# Fitting a three-helix minibinder to ribosome-binding factor A

How do you cover a greasy protein surface without stranding the polar groups scattered across it? That is the problem posed by this site on cyanobacterial ribosome-binding factor A, where leucines and isoleucines lie beside charged side chains and exposed backbone. All structures and outcomes here come from computation, not from experiments.

Target sequence: MANSRRIEKVSSLIKREVSQMLINEIKDDRVGAGMVSITHVEVSGDLQHAKVFVSIYGTSEAKKETMEGLKACTSFVRRSLGQKINLRHTPEIRFMEDSSLEKGDQLIQLINRITPLEEEEVGAEE

Starting binder: SDELIRKLALFFLNYEGDVEPDVAENFAQKTFYWVYRKFKKQGDLSDEEAKEKAQKLIEKALKILIKQNQ

The binder's second helix crosses the target's strands, flanked by its first and third helices. Every mutation is in the binder, and each variant is built on and compared with the best design so far.

## Along the second helix

Q: Would ordering Lys38Arg give me a better binder?

A: No, the prediction is an equivalent binder, so lysine stays. Both long, positive side chains hydrogen-bond to target Asn112, apparently doing the same job.

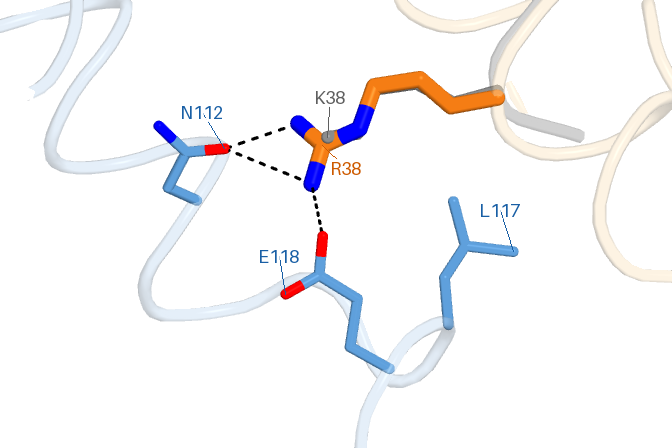
Lys38Arg near target Asn112, Leu117 and Glu118, with the old side chain gray, the new one orange and target residues blue. These views use one predicted model apiece and draw its polar contacts as dashes; a bond that most other predictions lack is treated as absent in the text.

Q: What's the binding outcome of Tyr33Ala?

A: No meaningful shift is predicted, and tyrosine stays. Its ring rests against target Ile23, while alanine makes no lasting contact, suggesting that this packing is dispensable.

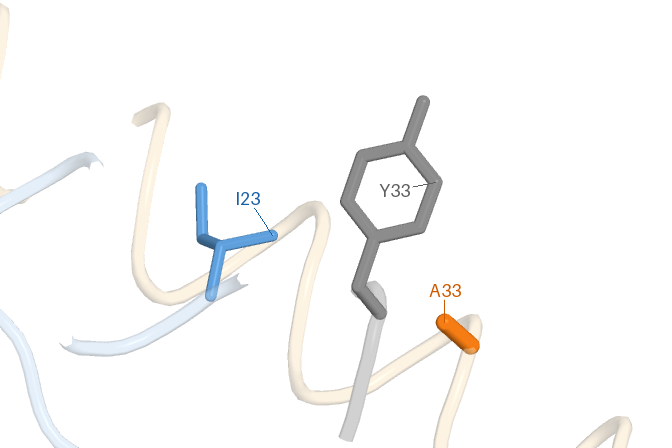
Tyr33Ala beside target Ile23.

Q: Does Lys7Arg + Lys30Met + Lys60Glu make the binder bind better?

A: Yes, predicted binding rises sharply, making this the best design so far. Met30 keeps lysine's contacts with target Leu22, Ile23 and Val36 and adds target Ser19 and Ser37. An uncharged chain plausibly suits that oily patch, since burying a charge is costly.

On the flanking helices, binder position 7 still has no steady contact and position 60 still touches target Ile114. No single mutation can take the credit.

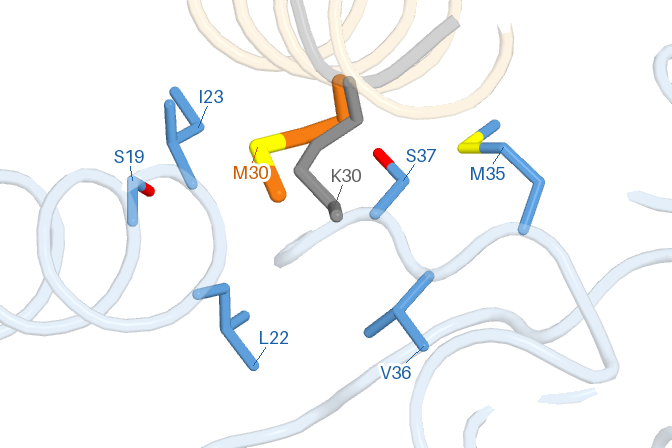
Lys30Met among target Ser19, Leu22, Ile23, Val36 and Ser37.

## The first helix, its loop and the neighboring helix

Q: Does binding get worse or better with Phe12His + Tyr15Phe + Lys38Arg?

A: Worse, the model says, so the variant is dropped. His12, like phenylalanine, only grazes the target, and Arg38 adds a hydrogen bond to target Asn112. Phe15 still touches target Lys103 but lacks the hydroxyl that bonded to target Gln106. Since Lys38Arg alone was neutral, suspicion falls on the first-helix mutations.

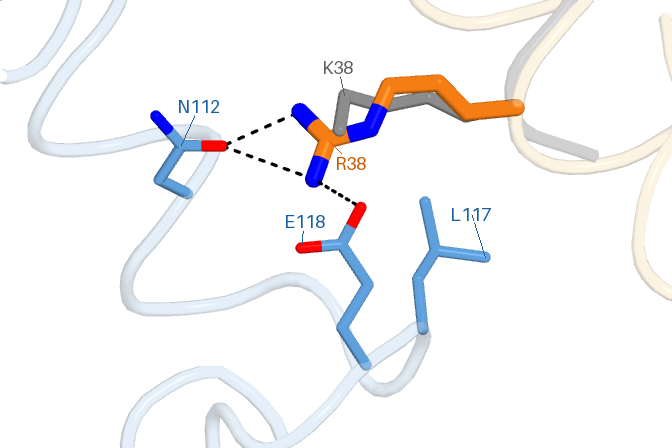
Lys38Arg near target Asn112, Leu117 and Glu118.

Q: Would Phe12Lys + Tyr33Arg give me a better binder than I have now?

A: No, a far worse one is predicted, and neither mutation is kept. Lys12 gains a salt bridge to target Asp105, while Arg33 trades packing against target Ile23 for a hydrogen bond to target Leu22's backbone. Binder Glu16 and Asn26 lose hydrogen bonds to target Lys103 and Ser19, respectively, so the new polar contacts may come at the expense of the surrounding fit.

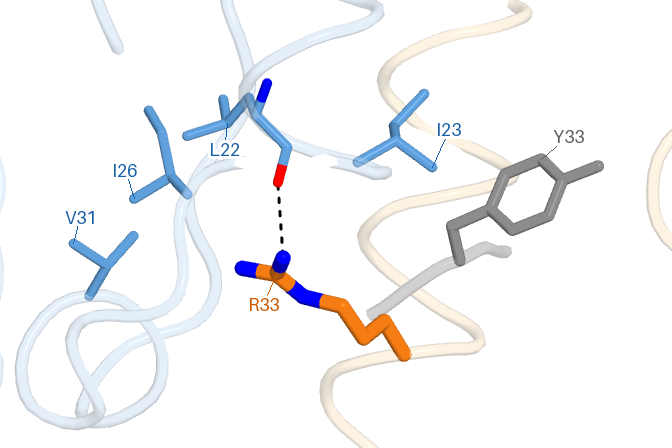
Tyr33Arg near target Leu22, Ile23, Ile26 and Val31.

Q: What does Glu16Asp do to binding?

A: It brings a predicted improvement and is carried forward. The shorter loop residue still touches target Lys103 but gives up hydrogen bonds to the backbone of target Lys103 and Gly104. Binder Phe11 and Phe12 gain packing on that same stretch, which may repay the loss.

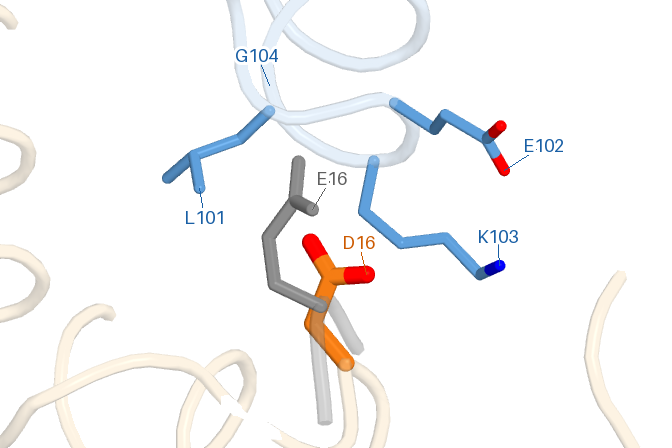
Glu16Asp beside target Leu101, Glu102, Lys103 and Gly104.

## Where the second and third helices meet the target

Q: Does Thr31Asp + Leu57Ile + Leu65Tyr strengthen binding?

A: No, predicted binding is far worse, and the variant is discarded. It cannot be placed reliably on the target, so its contacts are unknown. Beforehand, binder Thr31 brushes hydrophobic residues including target Ile108, while binder Leu57 and Leu65 lie along the target helix bearing Leu110 and Ile114. A buried charge or a poor steric fit could be responsible.

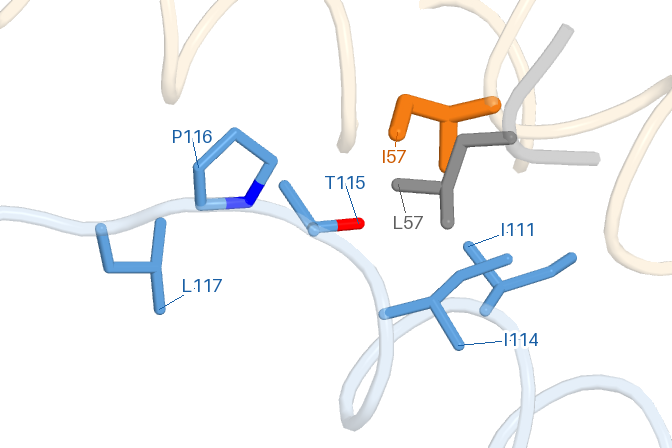
Leu57Ile with target Ile111, Ile114 and Thr115.

Q: On the current design, is binding better or worse with Lys38Arg?

A: Most likely neither, by prediction, so lysine remains. Arginine exchanges a hydrogen bond to target Gly32's backbone for one to target Asn112 and keeps touching target Leu117, apparently an even trade.

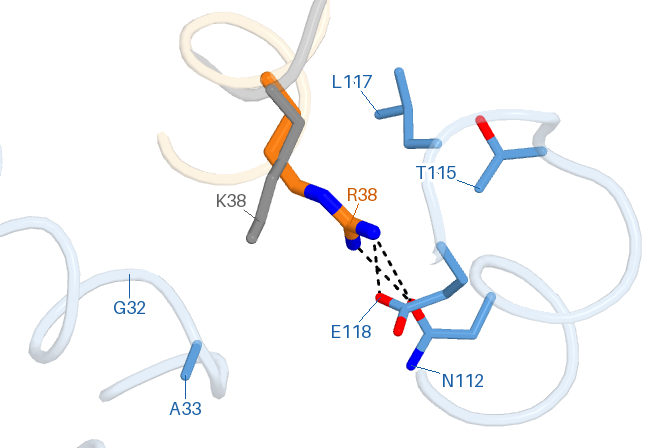
Lys38Arg near target Gly32, Asn112 and Leu117.

Q: Would ordering Lys63Asp get me a better binder?

A: No, the computed result is far worse, and lysine stays. Neither residue holds a target contact, so the interface offers no direct explanation. Aspartate is a poor helix former and might unsettle the third helix, especially near the binder's negative Glu60.

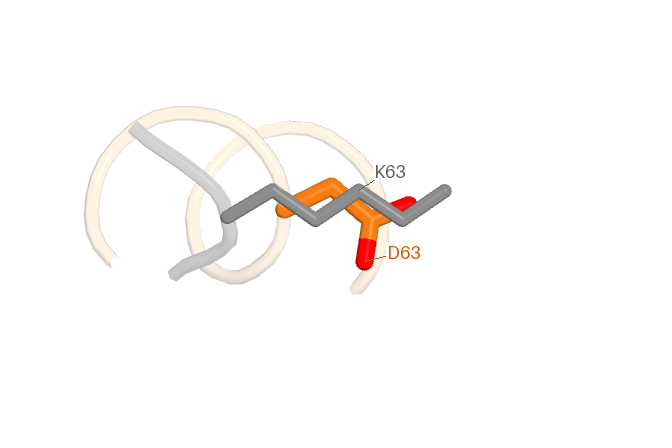
Lys63Asp, with no target residue close enough to draw.

Q: What's the binding outcome of Asp16Gln + Trp34Ile?

A: A large predicted reduction, so both are dropped. Gln16 gains backbone hydrogen bonds to target Ser100, Glu102 and Lys103. Ile34 touches target Met35 and Tyr57 but loses tryptophan's hydrogen bonds to the backbone of target Gly32 and Gly34, along with its reach to target Ile108 and Leu117. Losing that large ring and its NH group is the likelier cause, though the pair doesn't isolate it.

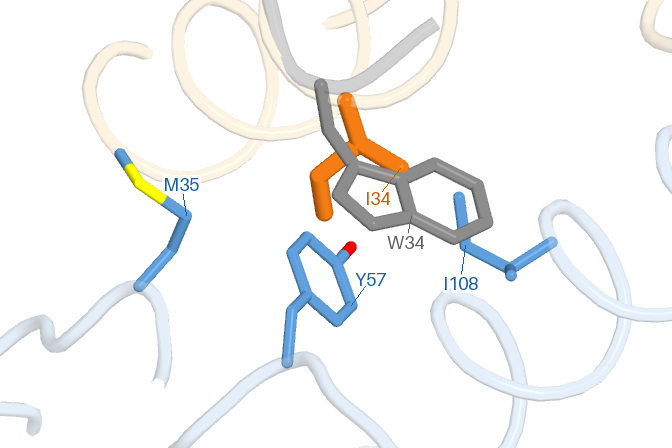
Trp34Ile near target Met35, Tyr57 and Ile108, with the old binder laid onto the new pose.

Q: Does Trp34Met + Leu65Thr help the binder hold its target?

A: No, it is predicted to bind far worse, with no trustworthy bound arrangement, and is set aside. Methionine cannot donate tryptophan's hydrogen bonds, and threonine offers less oily surface than leucine to target Leu107 and Leu110. Either loss could matter.

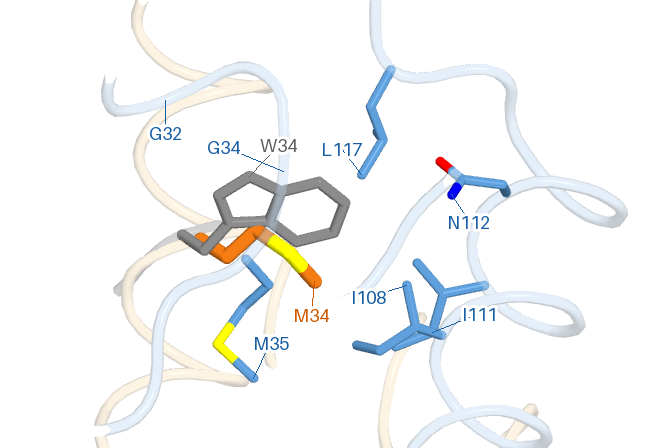
Trp34Met laid onto the earlier design's pose, near target Gly32, Gly34, Met35 and Ile108.

## The second helix and the loop beyond it

Q: Does binding get worse or better with Asp44Gly?

A: Neither is expected, and aspartate stays. This loop position makes no steady target contact with either residue, which probably explains the indifference.

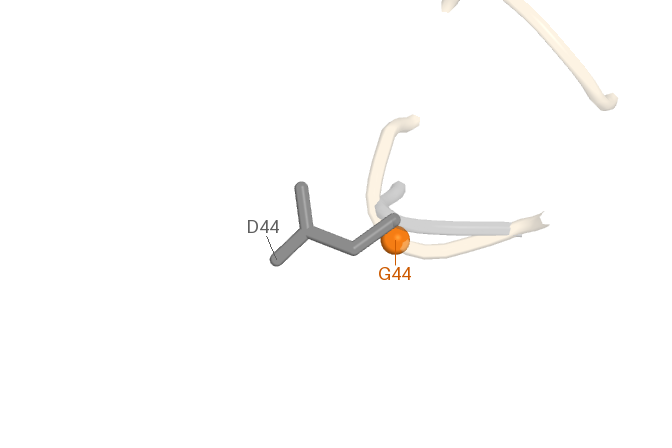
Asp44Gly, with no target residue near enough to show.

Q: Would Met30Leu give me a better binder?

A: No, it is modelled as equivalent, so methionine remains. Leucine keeps the contacts with target Ile23, Val36 and Ser37 while losing target Leu22. The patch seems to accept either hydrophobic shape.

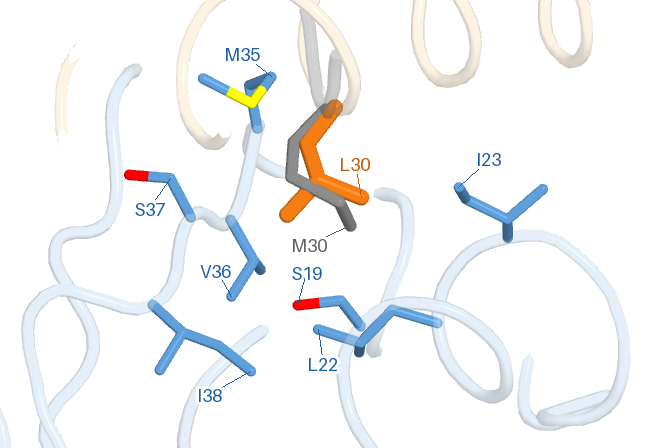
Met30Leu among target Leu22, Ile23, Val36 and Ser37.

## The flanking helices and the rim

Q: What happens to binding with Phe12Leu + Asp16Glu?

A: An improvement is predicted, giving a new best design so far. Leu12 meets target Leu101 and Lys103, where phenylalanine met target Lys103, Gly104 and Leu107. The restored Glu16 hydrogen-bonds to the backbone of target Glu102 and Lys103. Aspartate did better alongside binder Phe12, so the preferred length at position 16 seems to depend on this neighbor.

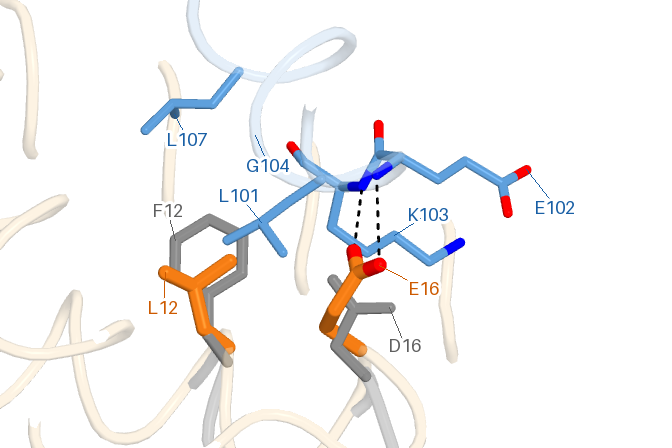
Phe12Leu + Asp16Glu beside target Leu101, Glu102, Lys103, Gly104 and Leu107.

Q: Does Phe11Gln + Lys41Asn improve binding?

A: No, predicted binding falls steeply, and neither is kept. Gln11 loses the ring's packing against target Lys103, and the short, neutral Asn41 loses the salt bridge to target Asp29. Neither finds a new partner, so both may contribute.

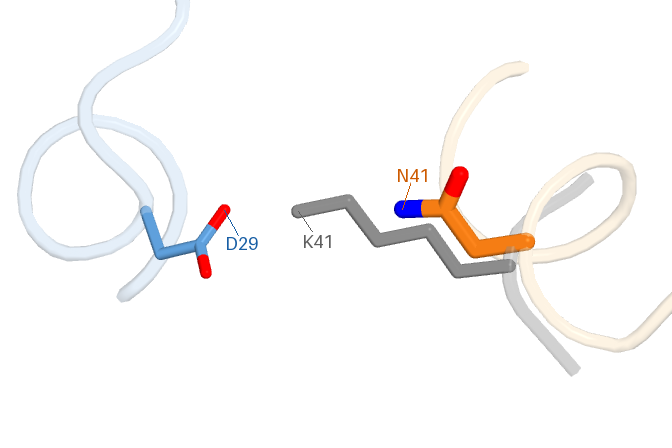
Lys41Asn beside target Asp29.

Q: Is binding worse or better with Gln29Phe + Ala61Tyr + Asn69Lys?

A: Much worse, by prediction, so the variant is dropped. Phe29 adds target Ser19 to its contact with target Ile23, and Tyr61 reaches target Leu107 as well as Leu110. However, Lys69 loses asparagine's hydrogen bond to target Lys103, and binder Phe11 and Leu12 lose their packing there too. Charge repulsion or the added bulk may disturb this region.

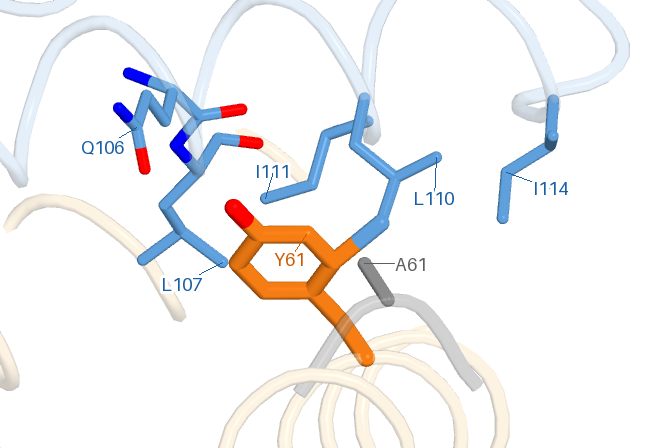
Ala61Tyr near target Gln106, Leu107, Leu110, Ile111 and Ile114.

Q: Would ordering Leu65Ile give me a better binder?

A: No, an equivalent one is expected, and leucine stays. Isoleucine still touches target Gln106 and Leu107, though no longer target Leu110. Similar size and greasiness appear sufficient.

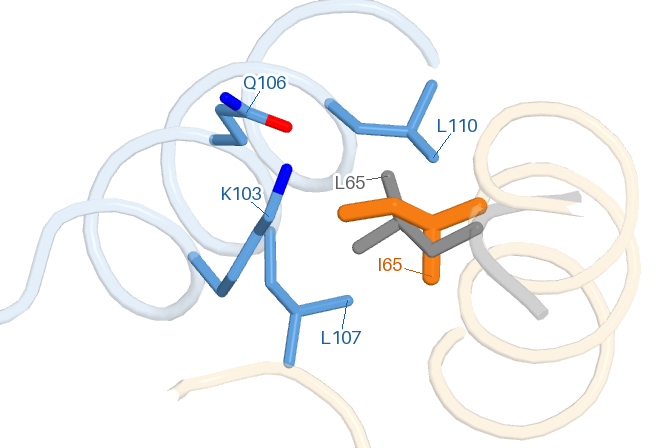
Leu65Ile near target Lys103, Gln106, Leu107 and Leu110.

## The whole interface

The best design overall carries Lys7Arg + Phe12Leu + Lys30Met + Lys60Glu. It has a confidently modelled interface and is predicted to bind far better than the start.

Final binder: SDELIRRLALFLLNYEGDVEPDVAENFAQMTFYWVYRKFKKQGDLSDEEAKEKAQKLIEEALKILIKQNQ

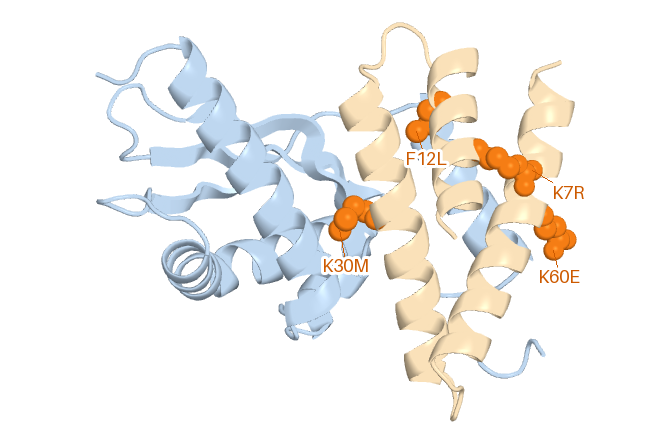
The final complex, with the target pale blue, the binder pale orange and side chains that differ from the start as orange spheres.

The predictions favor a hydrophobic center on the binder's second helix: methionine or leucine at position 30 against target Ile23 and Val36, and Trp34 combining broad packing with backbone hydrogen bonds. Binder Asp22, Asn26 and Phe27 supply a salt bridge, hydrogen bonds and aromatic packing, respectively, but were never varied.

On the flanks, the favored designs have leucine or isoleucine at binder position 65, a small Ala61, and Leu12 paired with Glu16. They retain binder Phe11 and Asn69 at target Lys103, and binder Lys41 opposite target Asp29. Much of this evidence comes from combined mutations, so individual roles remain inferences. The binder tolerates alanine at 33, arginine at 38 and glycine at 44.

The predictions argue against aspartate at binder position 63 and, less directly, against a charge at 31, polar residues at 12 or replacing Trp34. They favor a good overall fit over any added hydrogen bond or salt bridge that disturbs it.